# Substitutions in a minibinder designed against elongation factor Ts

The target was elongation factor Ts from Cyanophyceae.

Target sequence: MNYATVEGQKMARIPAQLVKQLRELTGARVMDCKRALQESQGNLESAIALLREKDLIRAEGLQQNEANQGIVESYIHSNKSIGVLIEVNCQTDFVARSATFQELARNLAMQIAAIPVESVESLLSQTYIRDSQVTVKELLDRYSAAAGEAIQVKRFSRFGLS

Starting binder sequence: MSEEEEKLLREIRQELVSAKWELLELAVKGKISEEEAYKRANEMAERLFKEYGVPPAYRRKIYQAMDIVADYVLEQAEEEAEEEEEE

Computed backbone of the complex, before any changes:
């Protein structure tokens, strides 16, 4: 019964810290956060989507969370002549550890390696290599909306031999 | 080099690396061979280099950017296949 999708019996298995994290991210009531996490089997990203679908996210809570989490990701080309470090921020550790967030950071590091830019502003205005129909800024806005939290490129460095 | 020339060269680079990415994703999905993907990307590059008179030194930079994309796309596909097998 422990991992079954039977509701009610999973309520005792949702860590209080996870409920607190969701509440801090969304501003939703504690009981709504607990229910959303139970319905999403402890997946924070899915729980945020459920709260948004049910219109339970409070705007003041979402705007009050700064992007304090994130990863530093790297890309070094195989011939080692070009390397990039990028810092991409988000608001929760769960988003920072997600495969989609880490893939985003790596894709952006690779893009900077392939097409040098001088600033975060210039990067944001570039066309995204993987999808030429959007800019990097539009891509980040899409990721932020899907995750329900702010996702930002804070800084990057590129070294190239030639 | 004028500001207009530099902007044009950056646009050509962006178009070619995006095309390389798209072609290699098709190859990863098995819709074309990897060899065919490289062939098509190189033909597009040579066509644009001729059409716009891209200087030889800049052609090298563009091919280097295209190689970066190629290595990345293929490495990423290998990593994804390994993750699926672990389940």
């Amino acid at each position: 019964m422990n991992y079954a999708t039977v509701e009610g019996q999973k309520m005792a298995r949702i860590p209080a810290q996870l409920v607190k994290q969701l509440r801090e991210l969304t501003g939703a009531r504690v009981m709504d956060c607990k229910r959303a996490l139970q319905e999403s089997q402890g997946n924070l990203e899915s729980a945020i989507a459920l709260l948004r679908e049910k219109d339970l996210i409070r705007a003041e809570g979402l705007q009050q969370n700064e992007a304090n989490q994130g990863i530093v990701e790297s890309y070094i080309h195989s011939n080692k002549s070009i390397g990039v470090l990028i810092e991409v921020n988000c608001q929760t550790d769960f988003v920072a550890r997600s495969a989609t967030f880490q893939e985003l950071a790596r894709n952006l590091a690779m893009q900077i390696a392939a097409i040098p830019v001088e600033s975060v502003e210039s990067l944001l205005s570039q066309t995204y290599i993987r999808d030429s129909q959007v800019t990097v800024k539009e891509l980040l806005d899409r990721y932020s909306a899907a995750a329900g939290e702010a996702i930002q490129v804070k800084r990057f460095s590129r070294f190239g031999l030639s | 080099m004028s500001e207009e020339e530099e902007k044009l060269l950056r646009e050509i680079r962006q178009e070619l690396v995006s095309a390389k990415w798209e072609l290699l994703e098709l190859a990863v999905k098995g819709k074309i061979s990897e060899e065919e993907a490289y062939k098509r990307a190189n033909e597009m590059a040579e066509r644009l280099f001729k059409e716009y008179g891209v200087p030889p030194a800049y052609r090298r930079k563009i091919y280097q950017a295209m190689d970066i994309v190629a290595d990345y796309v293929l490495e990423q596909a290998e990593e994804e296949a390994e993750e699926e097998e672990e389940e």

All structures and effects on binding described here were computed, and none was measured.

## 1. Q14Y+V17I+Y72E

Binding was evaluated for Q14Y+V17I+Y72E, which was predicted to be far weaker than the starting design, the initial baseline. Binder Q14 and V17, on helix 1, had rested against target I115, while Y72, on helix 3, had lain against Y75, R106 and M110 and hydrogen-bonded to N107. The variant could not be placed reliably. Exchanging that ring for a charged group was a plausible cause, but was not tested alone.

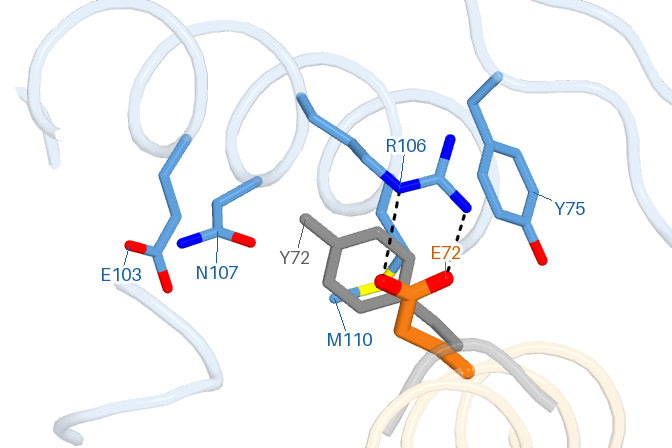
Y72E near target Y75, R106, N107 and M110, with the old side chain gray, the new one orange and target residues blue. Each close-up shows one of several predicted models, with close polar atoms joined by dashes; the discussion ignores those that don't recur across predictions.

## 2. W21F+A65M+I68L

The W21F+A65M+I68L variant's affinity was estimated to be far below the baseline's. Binder W21 had covered target M110, I129 and R130, A65 had met A114, and I68 had occupied a patch formed by Y75, H77, M110, A113 and A114. No dependable binding mode emerged. All the replacements were hydrophobic, which suggested a problem of shape.

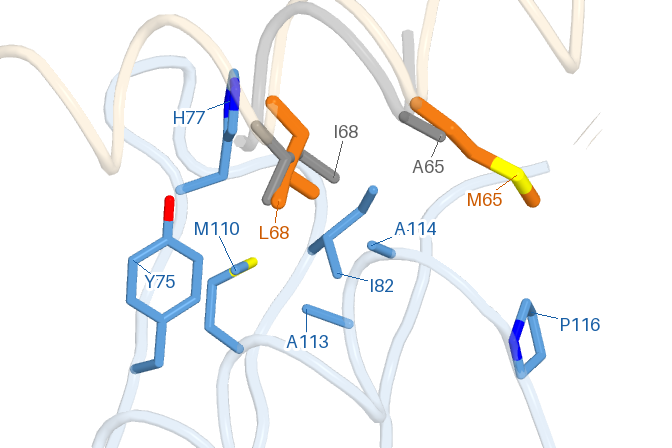
I68L and A65M near target Y75, H77, M110, A113 and A114.

## 3. E25D+A65M

Per the model, E25D+A65M probably impaired recognition severely. Binder E25 had formed a salt bridge with target R130, and A65 had sat against A114, but the variant's position on the target was uncertain. Aspartate might have been too short for the bridge, although the recurrence of A65M pointed to crowding by methionine.

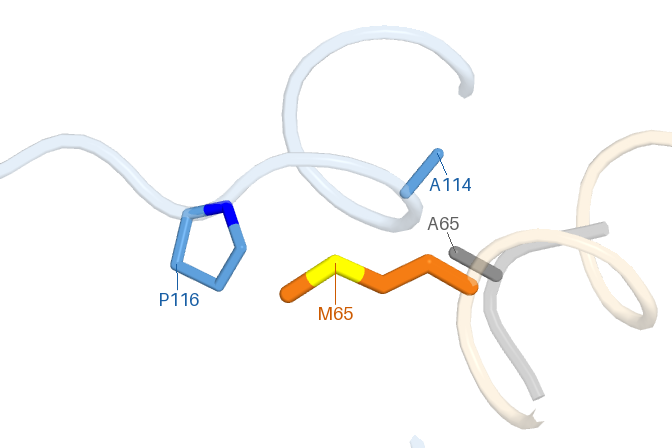
A65M beside target A114 and P116.

## 4. A65G

A65G was predicted to help binding and became the baseline. Without its methyl group, binder position 65 only grazed target A114, while binder V69 gained contact with I129 and R13 with P116. Glycine usually destabilizes helices, but here it may have let helix 3 settle more favorably. The gain came despite losing the E25 salt bridge and bringing binder R13 near the similarly charged target R158.

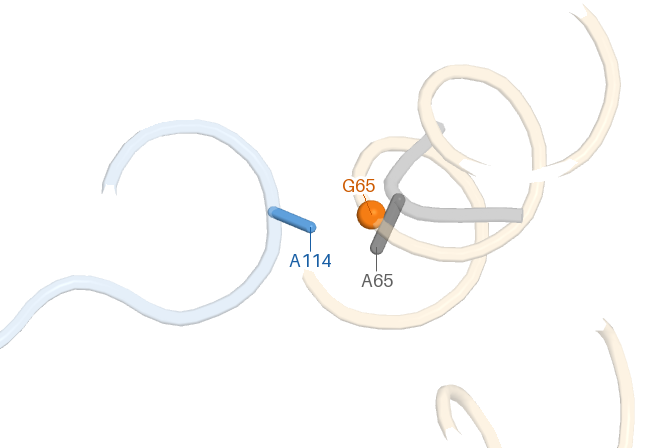
A65G beside target A114.

## 5. E79D

The E79D variant's affinity was estimated to be close to that of the baseline, which was retained. Binder E79, late in helix 3, had only a marginal contact with target R106 at this stage, and the shorter aspartate had no consistent partner. Binder D71 gained a hydrogen bond to target H77. There had apparently been little to lose at position 79.

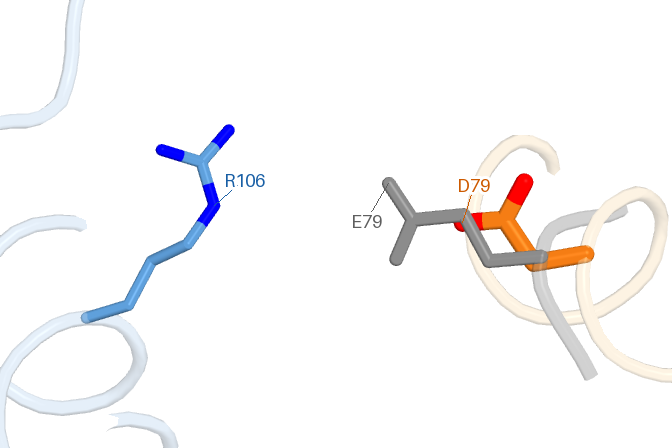
E79D near target R106.

## 6. W21Y+E22R+I68V

According to the model, W21Y+E22R+I68V probably enhanced recognition, and all three substitutions were carried forward. Binder Y21 kept the tryptophan's contacts with target I129 and R130 but no longer reached M110. R22, like the glutamate before it, only brushed target S132, and V68 met the same residues as I68. Smaller side chains may have fitted better, but the contacts did not explain the gain.

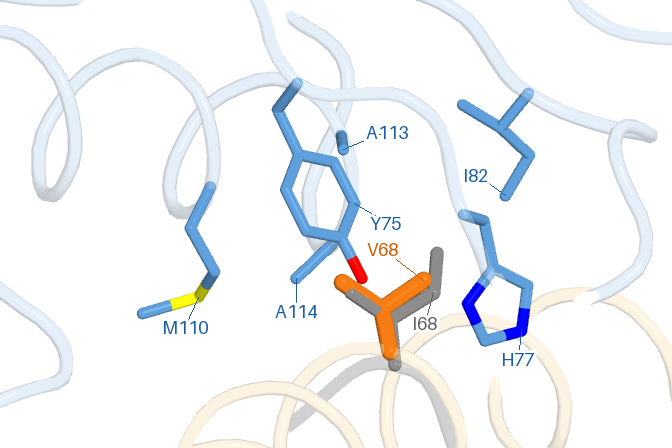
I68V among target Y75, H77, M110, A113 and A114.

## 7. S18N+Y72F

S18N+Y72F was predicted to hurt binding and was discarded. Binder position 18 exchanged a faint contact with target I129 for packing against S132. F72 lay on the same surface as the tyrosine but, lacking a hydroxyl, lost the hydrogen bonds to the side chain and backbone of target N107. Binder Q64 also left target I82. The missing donor was a reasonable explanation, though S18N could have contributed.

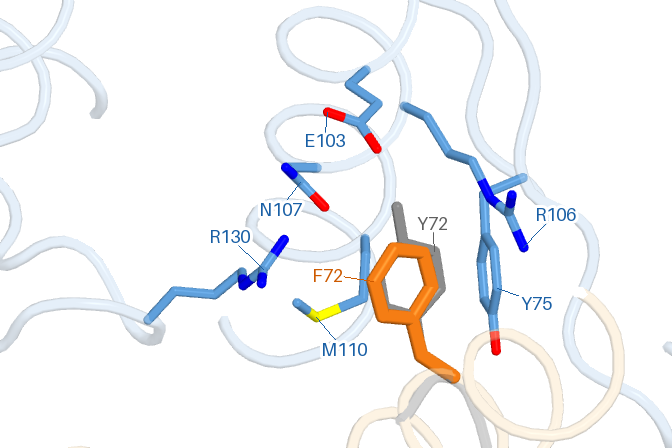
Y72F near target Y75, R106, N107 and M110.

## 8. L9A+E35K+Q64E

The affinity of L9A+E35K+Q64E was estimated to be lower, so the baseline stood. Binder positions 9 and 35 lay outside the interface before and after, and E64 rested on target I82 as Q64 had. Binder R13 gained a hydrogen bond to the A114 backbone, but V68 lost M110 and Y72 lost its bond to the N107 backbone. A charge beside hydrophobic I82 may have been costly, as may the loss of leucine's bulk within the binder.

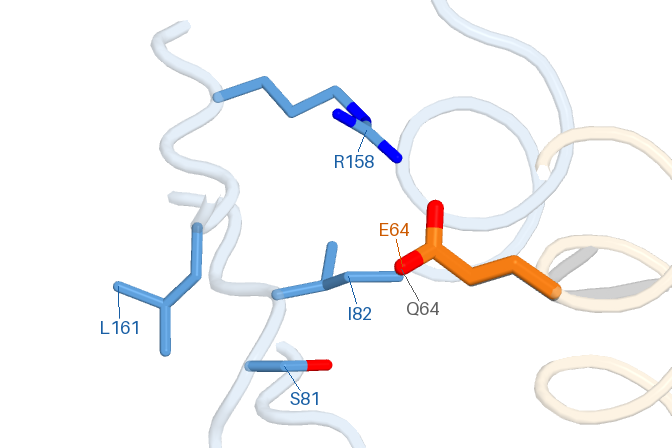
Q64E near target S81, I82, R158 and L161.

## 9. R13H+D71E

Per the model, R13H+D71E probably enhanced recognition, and the pair entered the baseline. Binder R13 had touched target P116 close to the positive R158, whereas H13 avoided that pairing, lay against I115 and hydrogen-bonded to the A114 backbone. Binder D71 had contacted target H77 and bonded to S78; the longer E71 bonded to both side chains and to the S78 backbone. Either change could have outweighed the lost contact between binder Q64 and target I82.

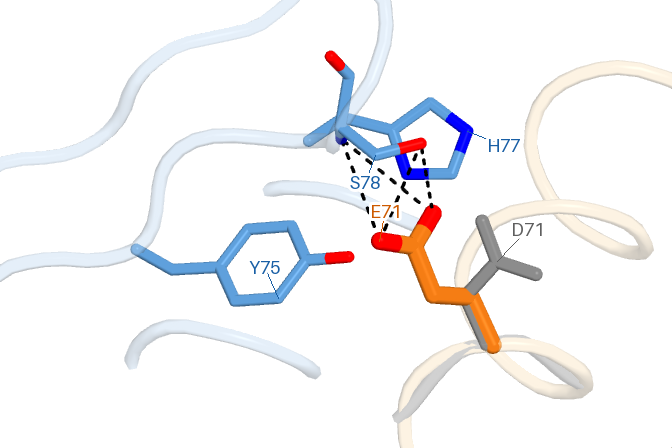
D71E near target Y75, H77 and S78.

## 10. H13Q+Y21R+D67E

H13Q+Y21R+D67E was predicted to hurt binding greatly and was dropped. Binder H13 had engaged target A114 and I115, Y21 had packed against I129 and hydrogen-bonded to R130, and D67 had scarcely reached H77. No trustworthy arrangement of the complex was obtained. Replacing a ring with a positive charge beside target R130 was a likely liability, although it was not isolated.

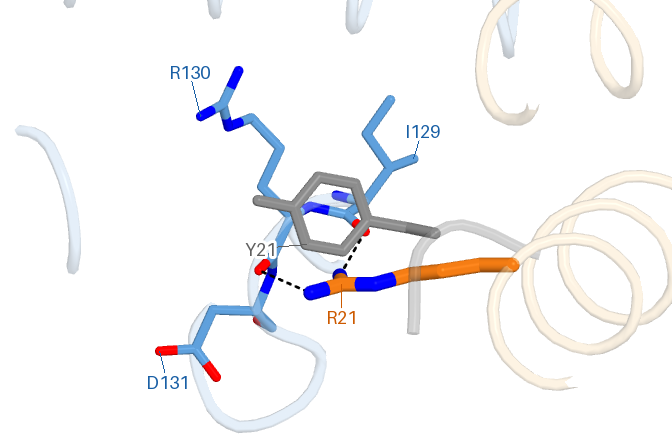
Y21R near target I129, R130 and D131.

## 11. Q14M+S18L+Q76L

The Q14M+S18L+Q76L variant's affinity was estimated to be higher, making it the new baseline. Binder M14 kept the glutamine's contact with target I115 and extended to Q126 and T127. L18 lay against I129 and S132, which serine had only skimmed, while position 76 stayed peripheral, shifting from R106 to R130. Binder E75 gained a salt bridge with target R106, and Y72 lost its bonds to the target backbone. Fuller nonpolar coverage of the loop around I129 plausibly explained the improvement.

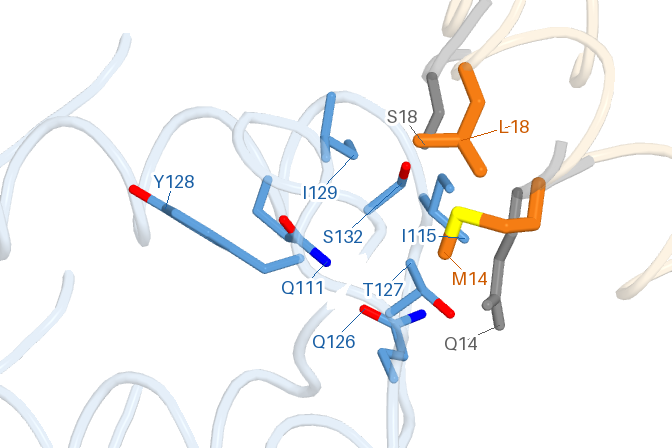
Q14M and S18L near target I115, Q126, T127, I129 and S132.

## 12. E71D+E75V

The model indicated that E71D+E75V probably impaired recognition, and neither substitution was kept. The shorter binder D71 lost target S78 and bonded instead to Y75 and H77. Binder V75 could not replace the glutamate's salt bridge and made only glancing contact with target R106 and N107. Both losses suggested that long acidic side chains suited this part of helix 3.

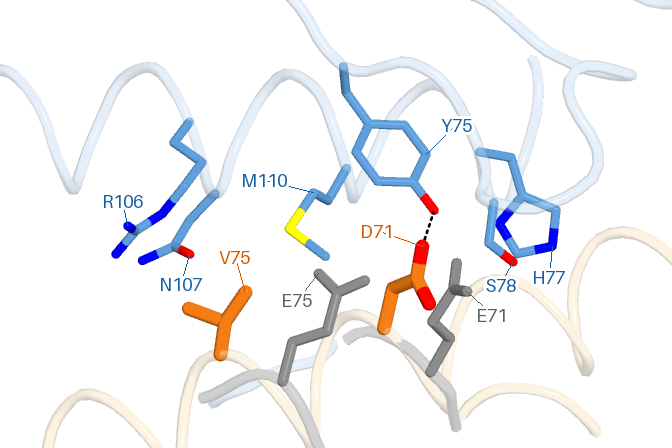
E71D and E75V near target Y75, H77, S78, R106 and N107.

## 13. V69A

V69A was predicted to weaken binding and was rejected. Binder V69 had rested on target I129, which alanine did not reach. Binder V68 also lost M110, and Y72 left Y75 and R106 while gaining R130. This lone substitution suggested that valine both supplied a hydrophobic contact and held its neighbors in register.

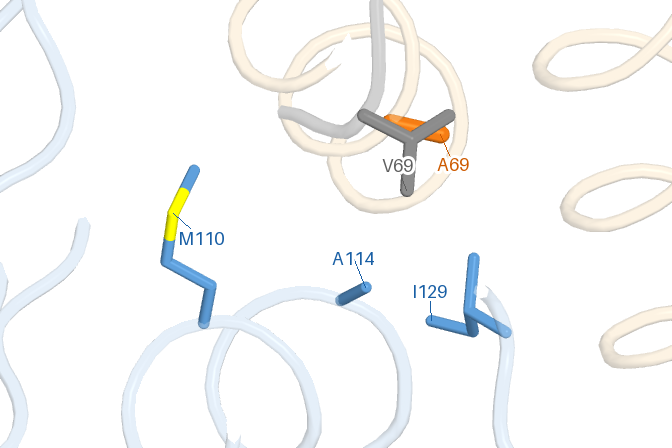
V69A near target M110, A114 and I129.

## 14. Y72W

The Y72W variant's affinity was estimated to be similar to the baseline's, and tyrosine was retained. Binder W72 preserved a hydrogen bond to target N107 and contact with M110, but traded Y75 and R106 for Q111, Y128 and I129. Nearby contacts shifted both ways: binder L76 settled against R130, for example, while Y21 lost its bond to it. Unlike phenylalanine, tryptophan has a hydrogen-bond donor, which may explain why it was tolerated.

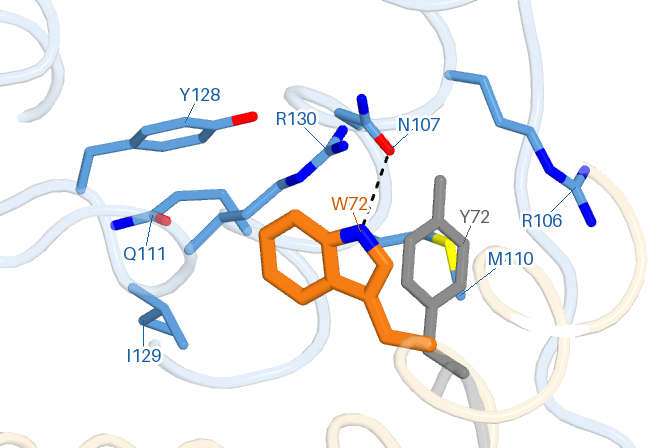
Y72W near target N107, M110, Q111, Y128 and I129.

## 15. V68Y+Y72Q

Per the model, V68Y+Y72Q probably impaired recognition severely, leaving the baseline unchanged. Binder V68 had fitted between the target helix and Y75 and H77, with Y72 covering the adjacent surface around N107. The variant had no well-defined bound position. Tyrosine was plausibly too large at 68, and glutamine, though able to hydrogen-bond, offered no ring at 72.

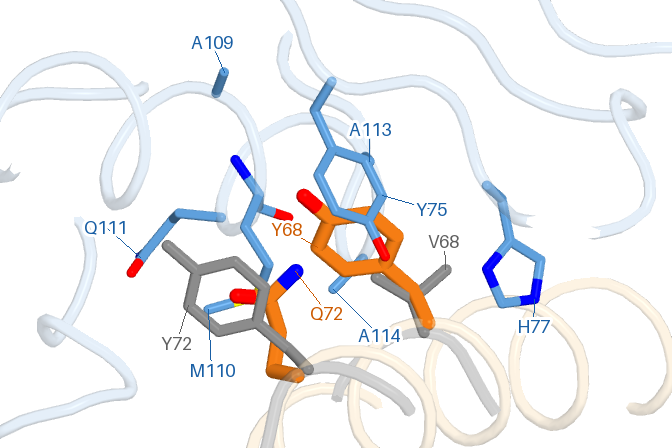
V68Y and Y72Q near target Y75, H77, M110 and A114, with the variant superimposed on the baseline's pose.

## 16. R22E

R22E was predicted neither to help nor to hurt binding, and arginine stayed. Binder R22 had by now formed a hydrogen bond to target S132, whereas glutamate made no lasting contact. That bond therefore appeared dispensable, which also hinted that the gain in round 6 had come from positions 21 or 68.

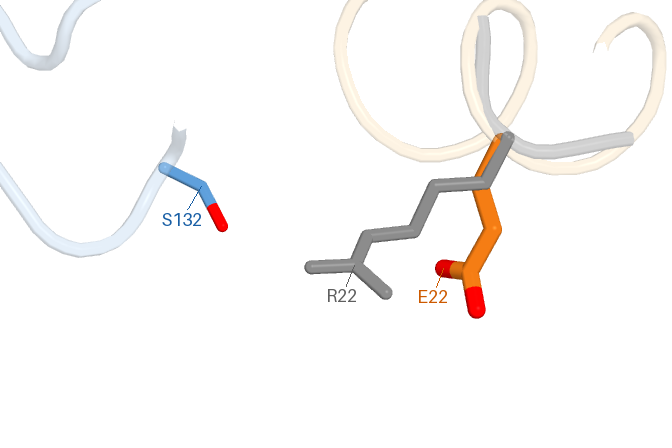
R22E near target S132.

## 17. M14E+L18F+E75P

The affinity of M14E+L18F+E75P was estimated to be far lower, and the variant was set aside. The binder adopted a different pose. E14 left the target surface around I115 for Y75, M110 and a salt bridge with R106, while F18 left I129 and S132 for the patch that binder V68 had occupied. P75 lost the R106 bridge and, as a proline, may have distorted helix 3. The new contacts apparently did not compensate for the original arrangement.

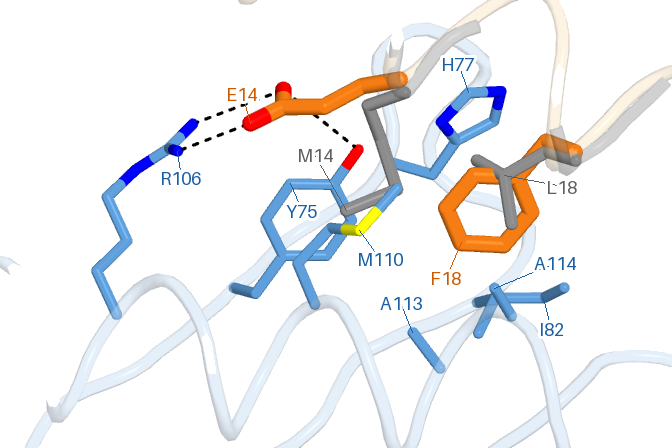
L18F and M14E near target Y75, H77, R106 and M110, with the baseline binder superimposed on the variant's pose.

## 18. R60H+V69A+E79Q

According to the model, R60H+V69A+E79Q probably impaired recognition, and it was not adopted. Binder position 60 stayed clear of the target, and A69 again lost I129. E79 had bridged to target R106 in this baseline, whereas neutral Q79 only grazed E103. As in round 13, binder V68 lost M110 and Y72 lost Y75, so V69A may have been sufficient to explain the decline.

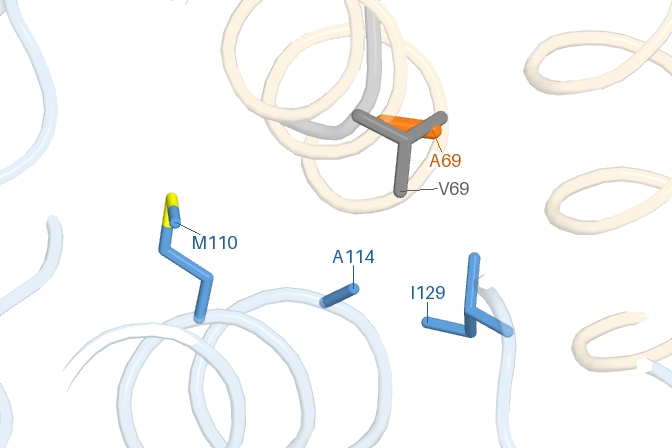
V69A near target M110, A114 and I129.

## The final design and the preferences of the target

The best design came from round 11 and carried R13H+Q14M+S18L+W21Y+E22R+A65G+I68V+D71E+Q76L. It was predicted to bind far better than the starting design, with a confidently modelled interface.

Final binder sequence: MSEEEEKLLREIHMELVLAKYRLLELAVKGKISEEEAYKRANEMAERLFKEYGVPPAYRRKIYQGMDVVAEYVLELAEEEAEEEEEE

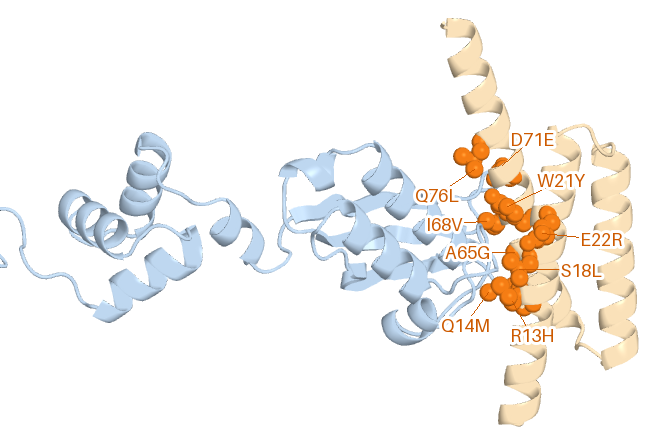
The final complex, with the target pale blue, the binder pale orange and side chains that differ from the start as orange spheres.

On binder helix 1, the predictions favored nonpolar side chains at 14, 17 and 18, covering target I115 and the loop around I129. They also favored tyrosine at 21 beside target R130 and histidine at 13 against the A114 backbone. These preferences came from combined substitutions, so their individual weights remained uncertain. Position 22 tolerated either charge.

On helix 3, the predictions favored glycine at 65 opposite target A114, a compact valine at 68 in the patch around M110, and valine at 69 against I129. Position 72 appeared to need an aromatic ring able to donate a hydrogen bond to target N107, whether tyrosine or tryptophan. Glutamate suited position 71, reaching target H77 and S78, and position 75, pairing with R106. Binder E79 also paired with R106, but the evidence that it mattered was weaker.

The predictions argued most directly against shrinking V69. With less certainty, they disfavored bulk at 65 or 68, loss of the ring or donor at 72, a positive charge at 21 and proline within helix 3.